Interviewer: The target is a cupin domain-containing protein from Haloarculaceae, possibly a single domain of it: MPSLRLTRPLDATELKVNVRRLRPGDEIPLHVHGTQEEAFVPLDGPGRMRVADEEISVPAGAVFTVPPSTPRGAVNRGDEPRDWLMVGAPPTGGPEQWGVDYEILE

The starting design is an 80-residue minibinder: MNKKEILKKLKKELKELYEFLFKPPKENPDKYVRREVILTIGDETYTFLFWVPKDADPEEYAEKLQKILKKIRELIKKLL

Modelled complex:
Amino acid sequence: MPSLRLTRPLDATELKVNVRRLRPGDEIPLHVHGTQEEAFVPLDGPGRMRVADEEISVPAGAVFTVPPSTPRGAVNRGDEPRDWLMVGAPPTGGPEQWGVDYEILE
Amino acid sequence: MNKKEILKKLKKELKELYEFLFKPPKENPDKYVRREVILTIGDETYTFLFWVPKDADPEEYAEKLQKILKKIRELIKKLL
Repeated sequence: MPSLRLTRPLDATELKVNVRRLRPGDEIPLHVHGTQEEAFVPLDGPGRMRVADEEISVPAGAVFTVPPSTPRGAVNRGDEPRDWLMVGAPPTGGPEQWGVDYEILE
Repeated sequence: MNKKEILKKLKKELKELYEFLFKPPKENPDKYVRREVILTIGDETYTFLFWVPKDADPEEYAEKLQKILKKIRELIKKLL
């Protein structure tokens, strides 16, 4: 699953910024952040998210914000790639913080 | 526009998005409240939680957010 990591090129200190491409059938597993709130923005078409025990559709250009401790993930059930802007604050949840702020649930 | 210029503009727009979504500016945090902001995208209406100035018109604030998101999308597409 391709990813464009923008935090360092942007010299961002308050945000973690990624653009991720979900190809048909790709998914971001259901997971939680203990401290990080995240915003999800589909860039080129509607995107599907898993939020808690629901699956929702977010229109292109809309933003969906998930508070800490709420399970979140994404899935592409269509036949076109979907690019997502994903922004987190505070900028936690990298590999070095696995098990501290980030936990995969499925 | 070259990659460095795109990133500079994107950083500016993401700073505005950060203040809308996550935290009010440090200088005047008491002027902000986290409110439900209504966005209309195509034929659908969505409600999202954002930090807005206490004296802001919610509809004007939603329009500002849509404008920022459009700019961010356009800039990111140039990086992809």

How does it sit?

Designer: Its first helix lies along target P9 to V17, its second covers target V19, V41, L43 and L85, and its strands meet target E37 and the region from P59 to V63. All structures and binding effects here come from computation, not measurement.

Interviewer: With that as the current lead, what does the binder swap L14F do?

Designer: L14, in the first helix, rests on target V17. The design ranks worse. Phenylalanine adds target L10, L15 and L85, but binder L7, L10 and K11 lose contacts with target L10, so fitting the ring may disturb the helix.

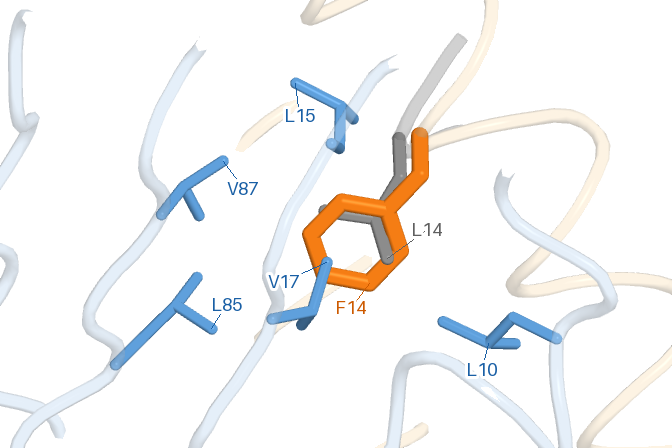
L14F near target L10, L15, V17 and L85, with the old side chain gray, the new one orange and target residues blue. The close-ups each come from a single predicted structure, whose polar contacts are dashed; only those that persist from model to model count as bonds in the text.

Interviewer: What about L80A?

Designer: The binder's last residue touches target V19 and D83. Predicted binding is far weaker, and no reliable pose emerges. Alanine is probably too short to anchor that end.

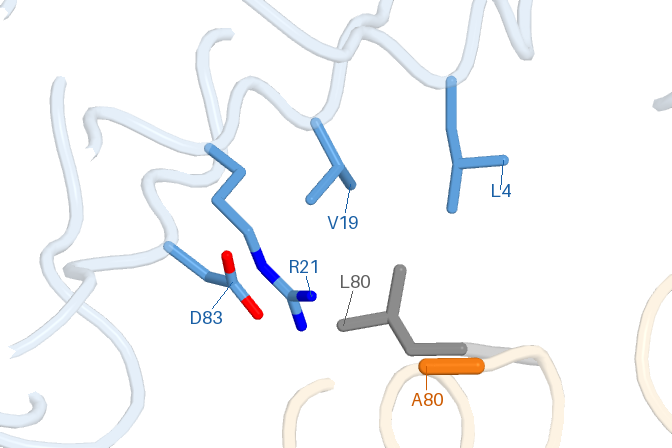
L80A beside target V19 and D83.

Interviewer: And L21F+L80R?

Designer: L21, in the first helix, meets target V63, while L80 covers target V19 and D83. This ranks far worse, with the binder's placement uncertain. Crowding by the ring or charge replacing a hydrophobic contact could be responsible.

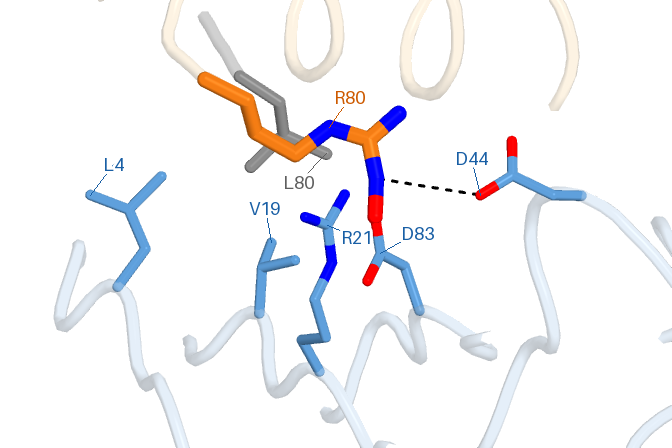
L80R near target V19, R21 and D83.

Interviewer: How does L14Y fare?

Designer: It replaces the leucine on target V17, and predicted binding is far weaker. There is no dependable pose to inspect, but tyrosine may combine phenylalanine's bulk with the cost of burying a hydroxyl.

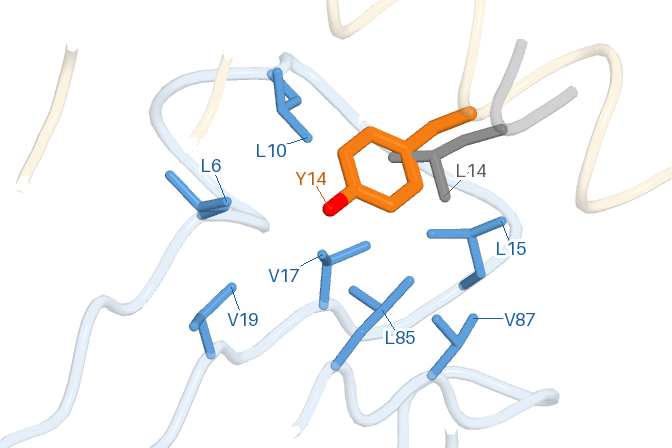
L14Y among target L10, L15, V17 and L85.

Interviewer: What happens with R34V?

Designer: R34, on the first strand, forms a salt bridge with target E37. The swap ranks worse. Valine makes no lasting target contact, suggesting that arginine's reach and charge are useful here.

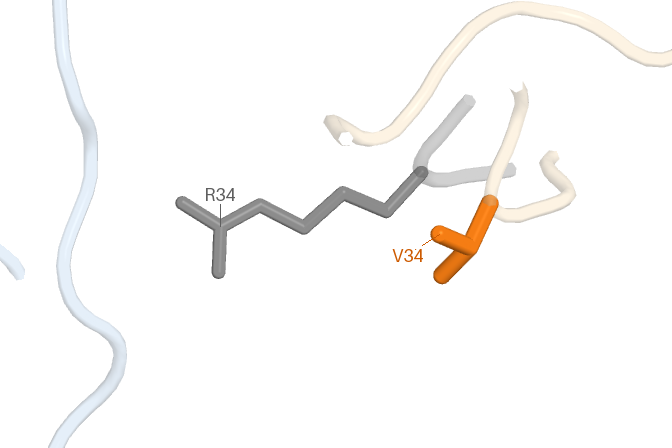
R34V, with the old binder laid onto the new pose.

Interviewer: And Y18F?

Designer: Y18, in the first helix, lies against target E14, L15 and A89 and hydrogen-bonds to that glutamate. Predicted binding becomes far weaker, without a trustworthy pose. Only the hydroxyl is removed, so its hydrogen bond may help seat this design.

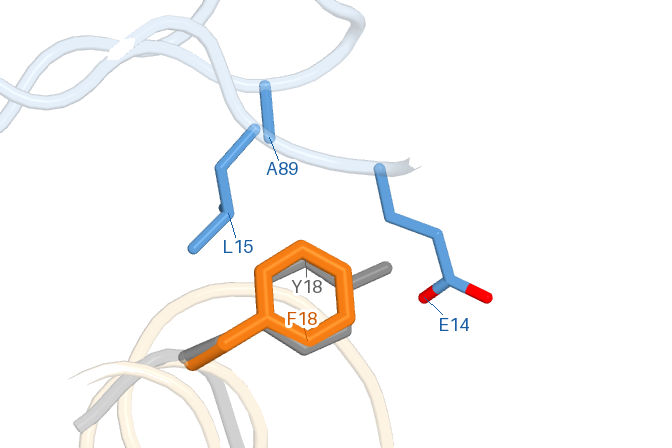
Y18F beside target E14, L15 and A89.

Interviewer: What does F22Y+F48V do?

Designer: F22, in the first helix, touches target L15, E37 and A89; F48, on the second strand, touches target A62 and V63. The ranking is about the same, so the current lead stays. Tyrosine trades target L15 for a hydrogen bond to the backbone of target A39, valine keeps only target V63, and binder L21 gains target T65. Gains and losses may cancel.

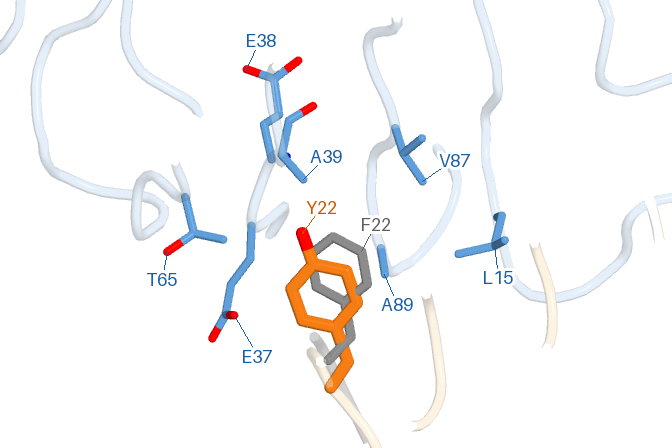
F22Y near target L15, E37, A39 and A89.

Interviewer: How about L7Y+Y46E?

Designer: L7, in the first helix, sits on target P9 and L10, and Y46, on the second strand, on target P59. The pair ranks far worse and cannot be placed reliably. Both swaps alter nonpolar packing against a proline, so either might be at fault.

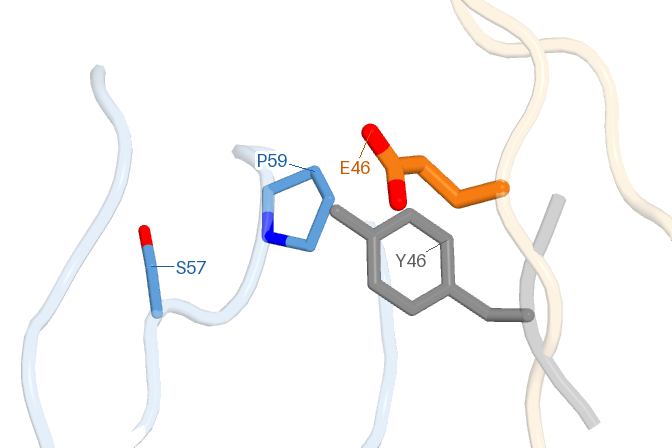
Y46E beside target S57 and P59.

Interviewer: And K11L+K77R?

Designer: K11, in the first helix, hydrogen-bonds to the backbone of target L10 and D11, touching the former and forming a salt bridge with the latter. K77, in the second helix, has no stable target partner. Predicted binding is far weaker, and the pose is unresolved. Leucine cannot make those polar links, a plausible cause, though neither swap is isolated.

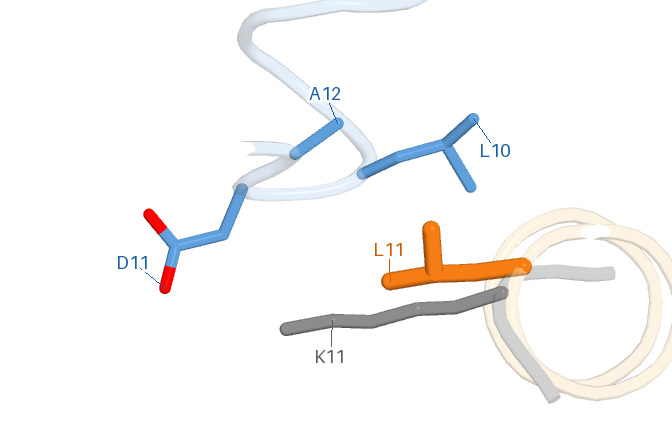
K11L near target L10 and D11, with the variant laid onto the earlier design's pose.

Interviewer: What comes of E44L+L69A?

Designer: E44, on the second strand, grazes target P59; L69, in the second helix, contacts target V41 and V63. The design ranks far worse, with no convincing placement. Alanine may leave a hydrophobic gap, but E44L could also contribute.

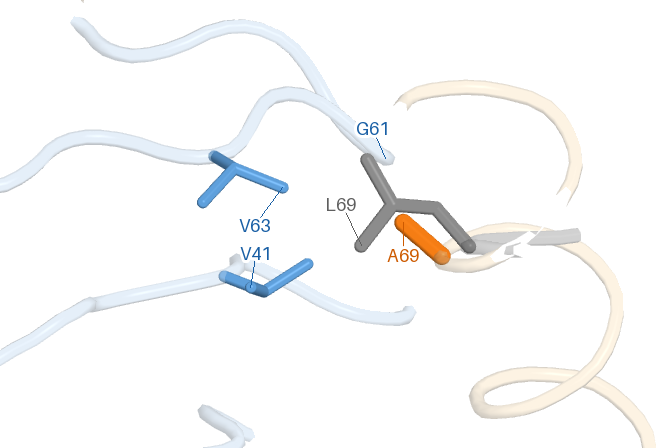
L69A near target V41, G61 and V63.

Interviewer: And L69T alone?

Designer: Replacing that leucine on target V41 and V63 makes predicted binding weaker. Threonine keeps target V63 and hydrogen-bonds to the backbone of target G61, but loses target V41. The lost hydrophobic packing seems to outweigh that bond and the contacts gained elsewhere.

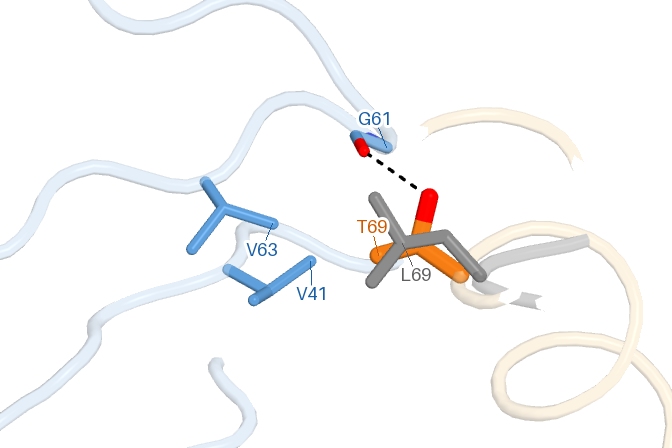
L69T near target V41, G61 and V63.

Interviewer: What about L14F+P24G?

Designer: L14 rests on target V17, while P24, at the end of the first helix, has no persistent target contact. This ranks far better and becomes the current lead. F14 again reaches target L10, L15, V17 and L85, with the same losses along the helix, but binder R34 now hydrogen-bonds to target T65 and touches target P67. Since L14F alone ranks worse, glycine makes the difference alongside F14, perhaps by letting the neighbouring loop and strand settle. Its effect without F14 is unknown.

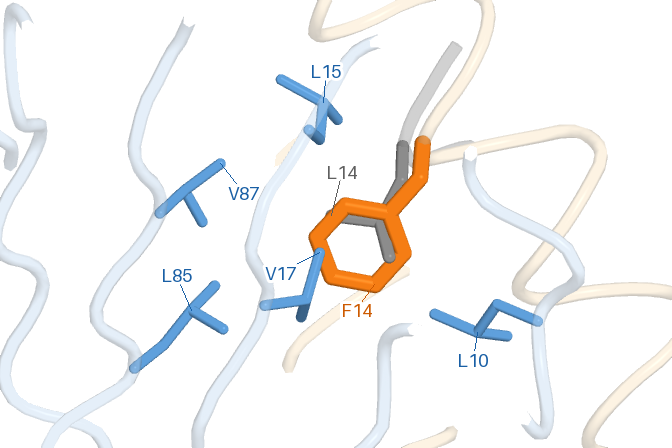
L14F among target L10, L15, V17 and L85.

Interviewer: From there, what does F14L+L69W do?

Designer: F14 fills that hydrophobic patch, and L69 now touches just target V63. Predicted binding is far weaker. Leucine at 14 retains only target V17, although tryptophan spreads across target V41, L43, G61, V63 and L85. Losing the phenyl ring may hurt, or tryptophan may be too bulky despite its added contacts.

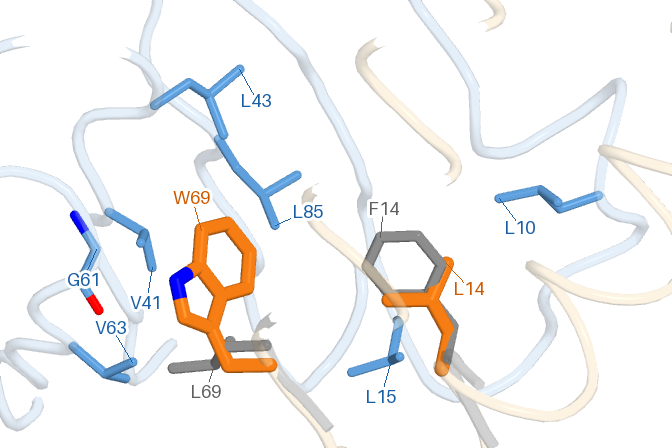
F14L+L69W with target L10, L15, V41, L43, V63 and L85.

Interviewer: And L49I?

Designer: L49, on the second strand, pairs its backbone with target V63 and T65 and leans on target F64. Predicted binding is essentially unchanged, and the swap is not kept. Isoleucine preserves those contacts, which probably explains the tie, although binder R34 loses its salt bridge.

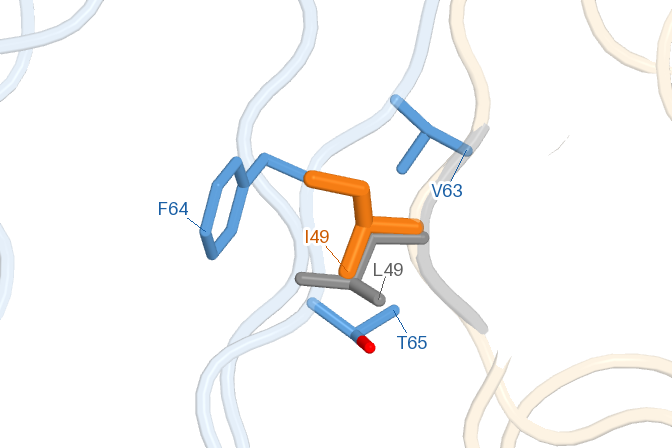
L49I beside target V63, F64 and T65.

Interviewer: How does F48A+R73L fare?

Designer: F48 sits on target V63. R73, in the second helix, touches target L43 and G61 and hydrogen-bonds to that leucine's backbone. The design ranks worse. Alanine only skims target V63, L73 meets target V41, L43 and L85, and binder K77 gains a salt bridge to target D44. These gains apparently cannot offset losing the ring, the hydrogen bond or both.

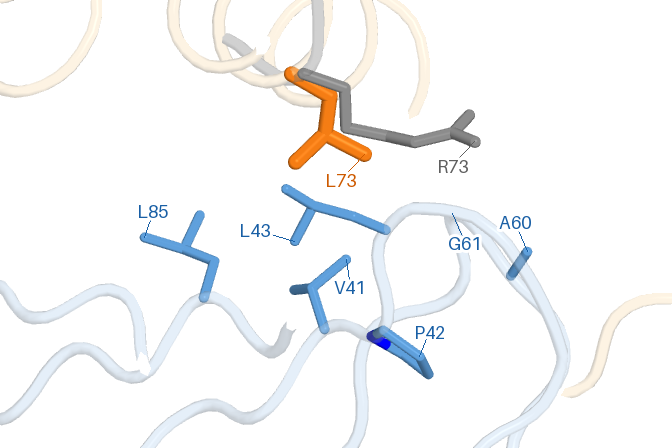
R73L near target V41, L43, G61 and L85.

Interviewer: What about L10I+L21F?

Designer: Both first-helix positions make only glancing contact, binder L10 with target L10, and L21 with target A39, V63 and T65. The pair ranks far worse. Isoleucine settles against target L10, while F21 finds no consistent partner. The contacts do not explain so large a drop.

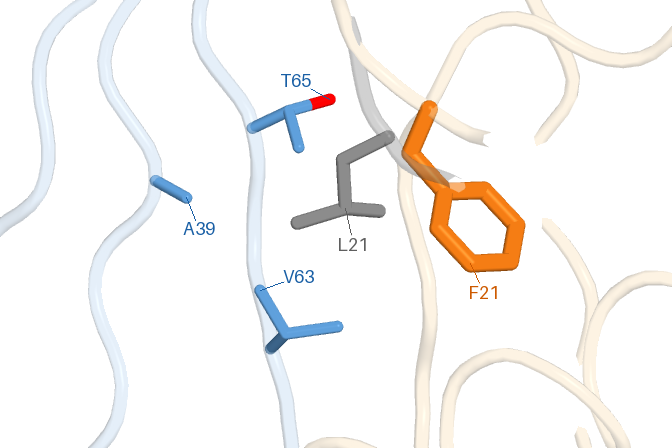
L21F near target A39, V63 and T65.

Interviewer: And L49W?

Designer: L49 lies on target F64, its backbone paired with target V63 and T65. Predicted binding is stronger, making this the current lead. Tryptophan keeps those contacts and extends to target V58 and P59. Covering more nonpolar surface probably outweighs losses elsewhere, including binder R34's salt bridge.

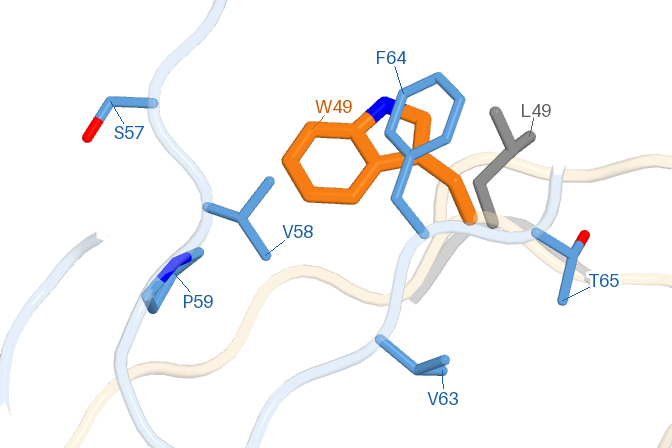
L49W with target V58, P59, V63, F64 and T65.

Interviewer: What does L21E+L79M do?

Designer: L21 brushes target A39, V63 and T65, and L79, in the second helix, just reaches target L6. Predicted binding is far weaker, with no credible pose. A charge in largely nonpolar surroundings could be costly, though methionine's share is unknown.

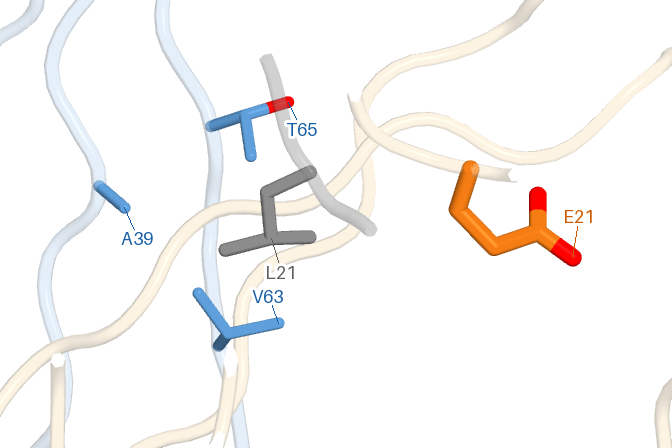
L21E near target A39, V63 and T65, with the variant laid onto the earlier design's pose.

Interviewer: Which design ranks best overall?

Designer: The one carrying L14F+P24G+L49W, which ranks far better than the start and has a confidently predicted interface: MNKKEILKKLKKEFKELYEFLFKGPKENPDKYVRREVILTIGDETYTFWFWVPKDADPEEYAEKLQKILKKIRELIKKLL

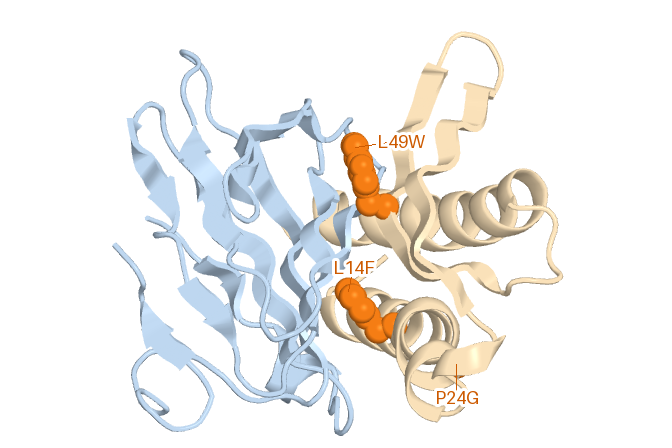
The final complex, with the target pale blue, the binder pale orange and the side chains changed by L14F+P24G+L49W as orange spheres.

Interviewer: So what does this target want from a binder?

Designer: The predictions favor broad hydrophobic coverage around a paired strand. Binder W49 bonds through its backbone to target V63 and T65 while its large ring covers target V58, P59 and F64. Binder F14 fills the patch around target V17 and L85, but is favored only in the company of G24.

They also favor keeping the binder's tyrosine at 18, a long polar arginine at 34, and leucines at 69 and 80, although neither Y18's hydrogen bond nor L80's packing stands out in the final model. Evidence for keeping K11 against target D11, F48 against target V63 and R73 against target L43 is less direct, coming from paired swaps.

The changes to avoid are tyrosine at 14, phenylalanine at 18, and short side chains at 34, 69 or 80. Bulk or charge at 21 is also suspect, since every design carrying it ranks far worse, though always with another swap present.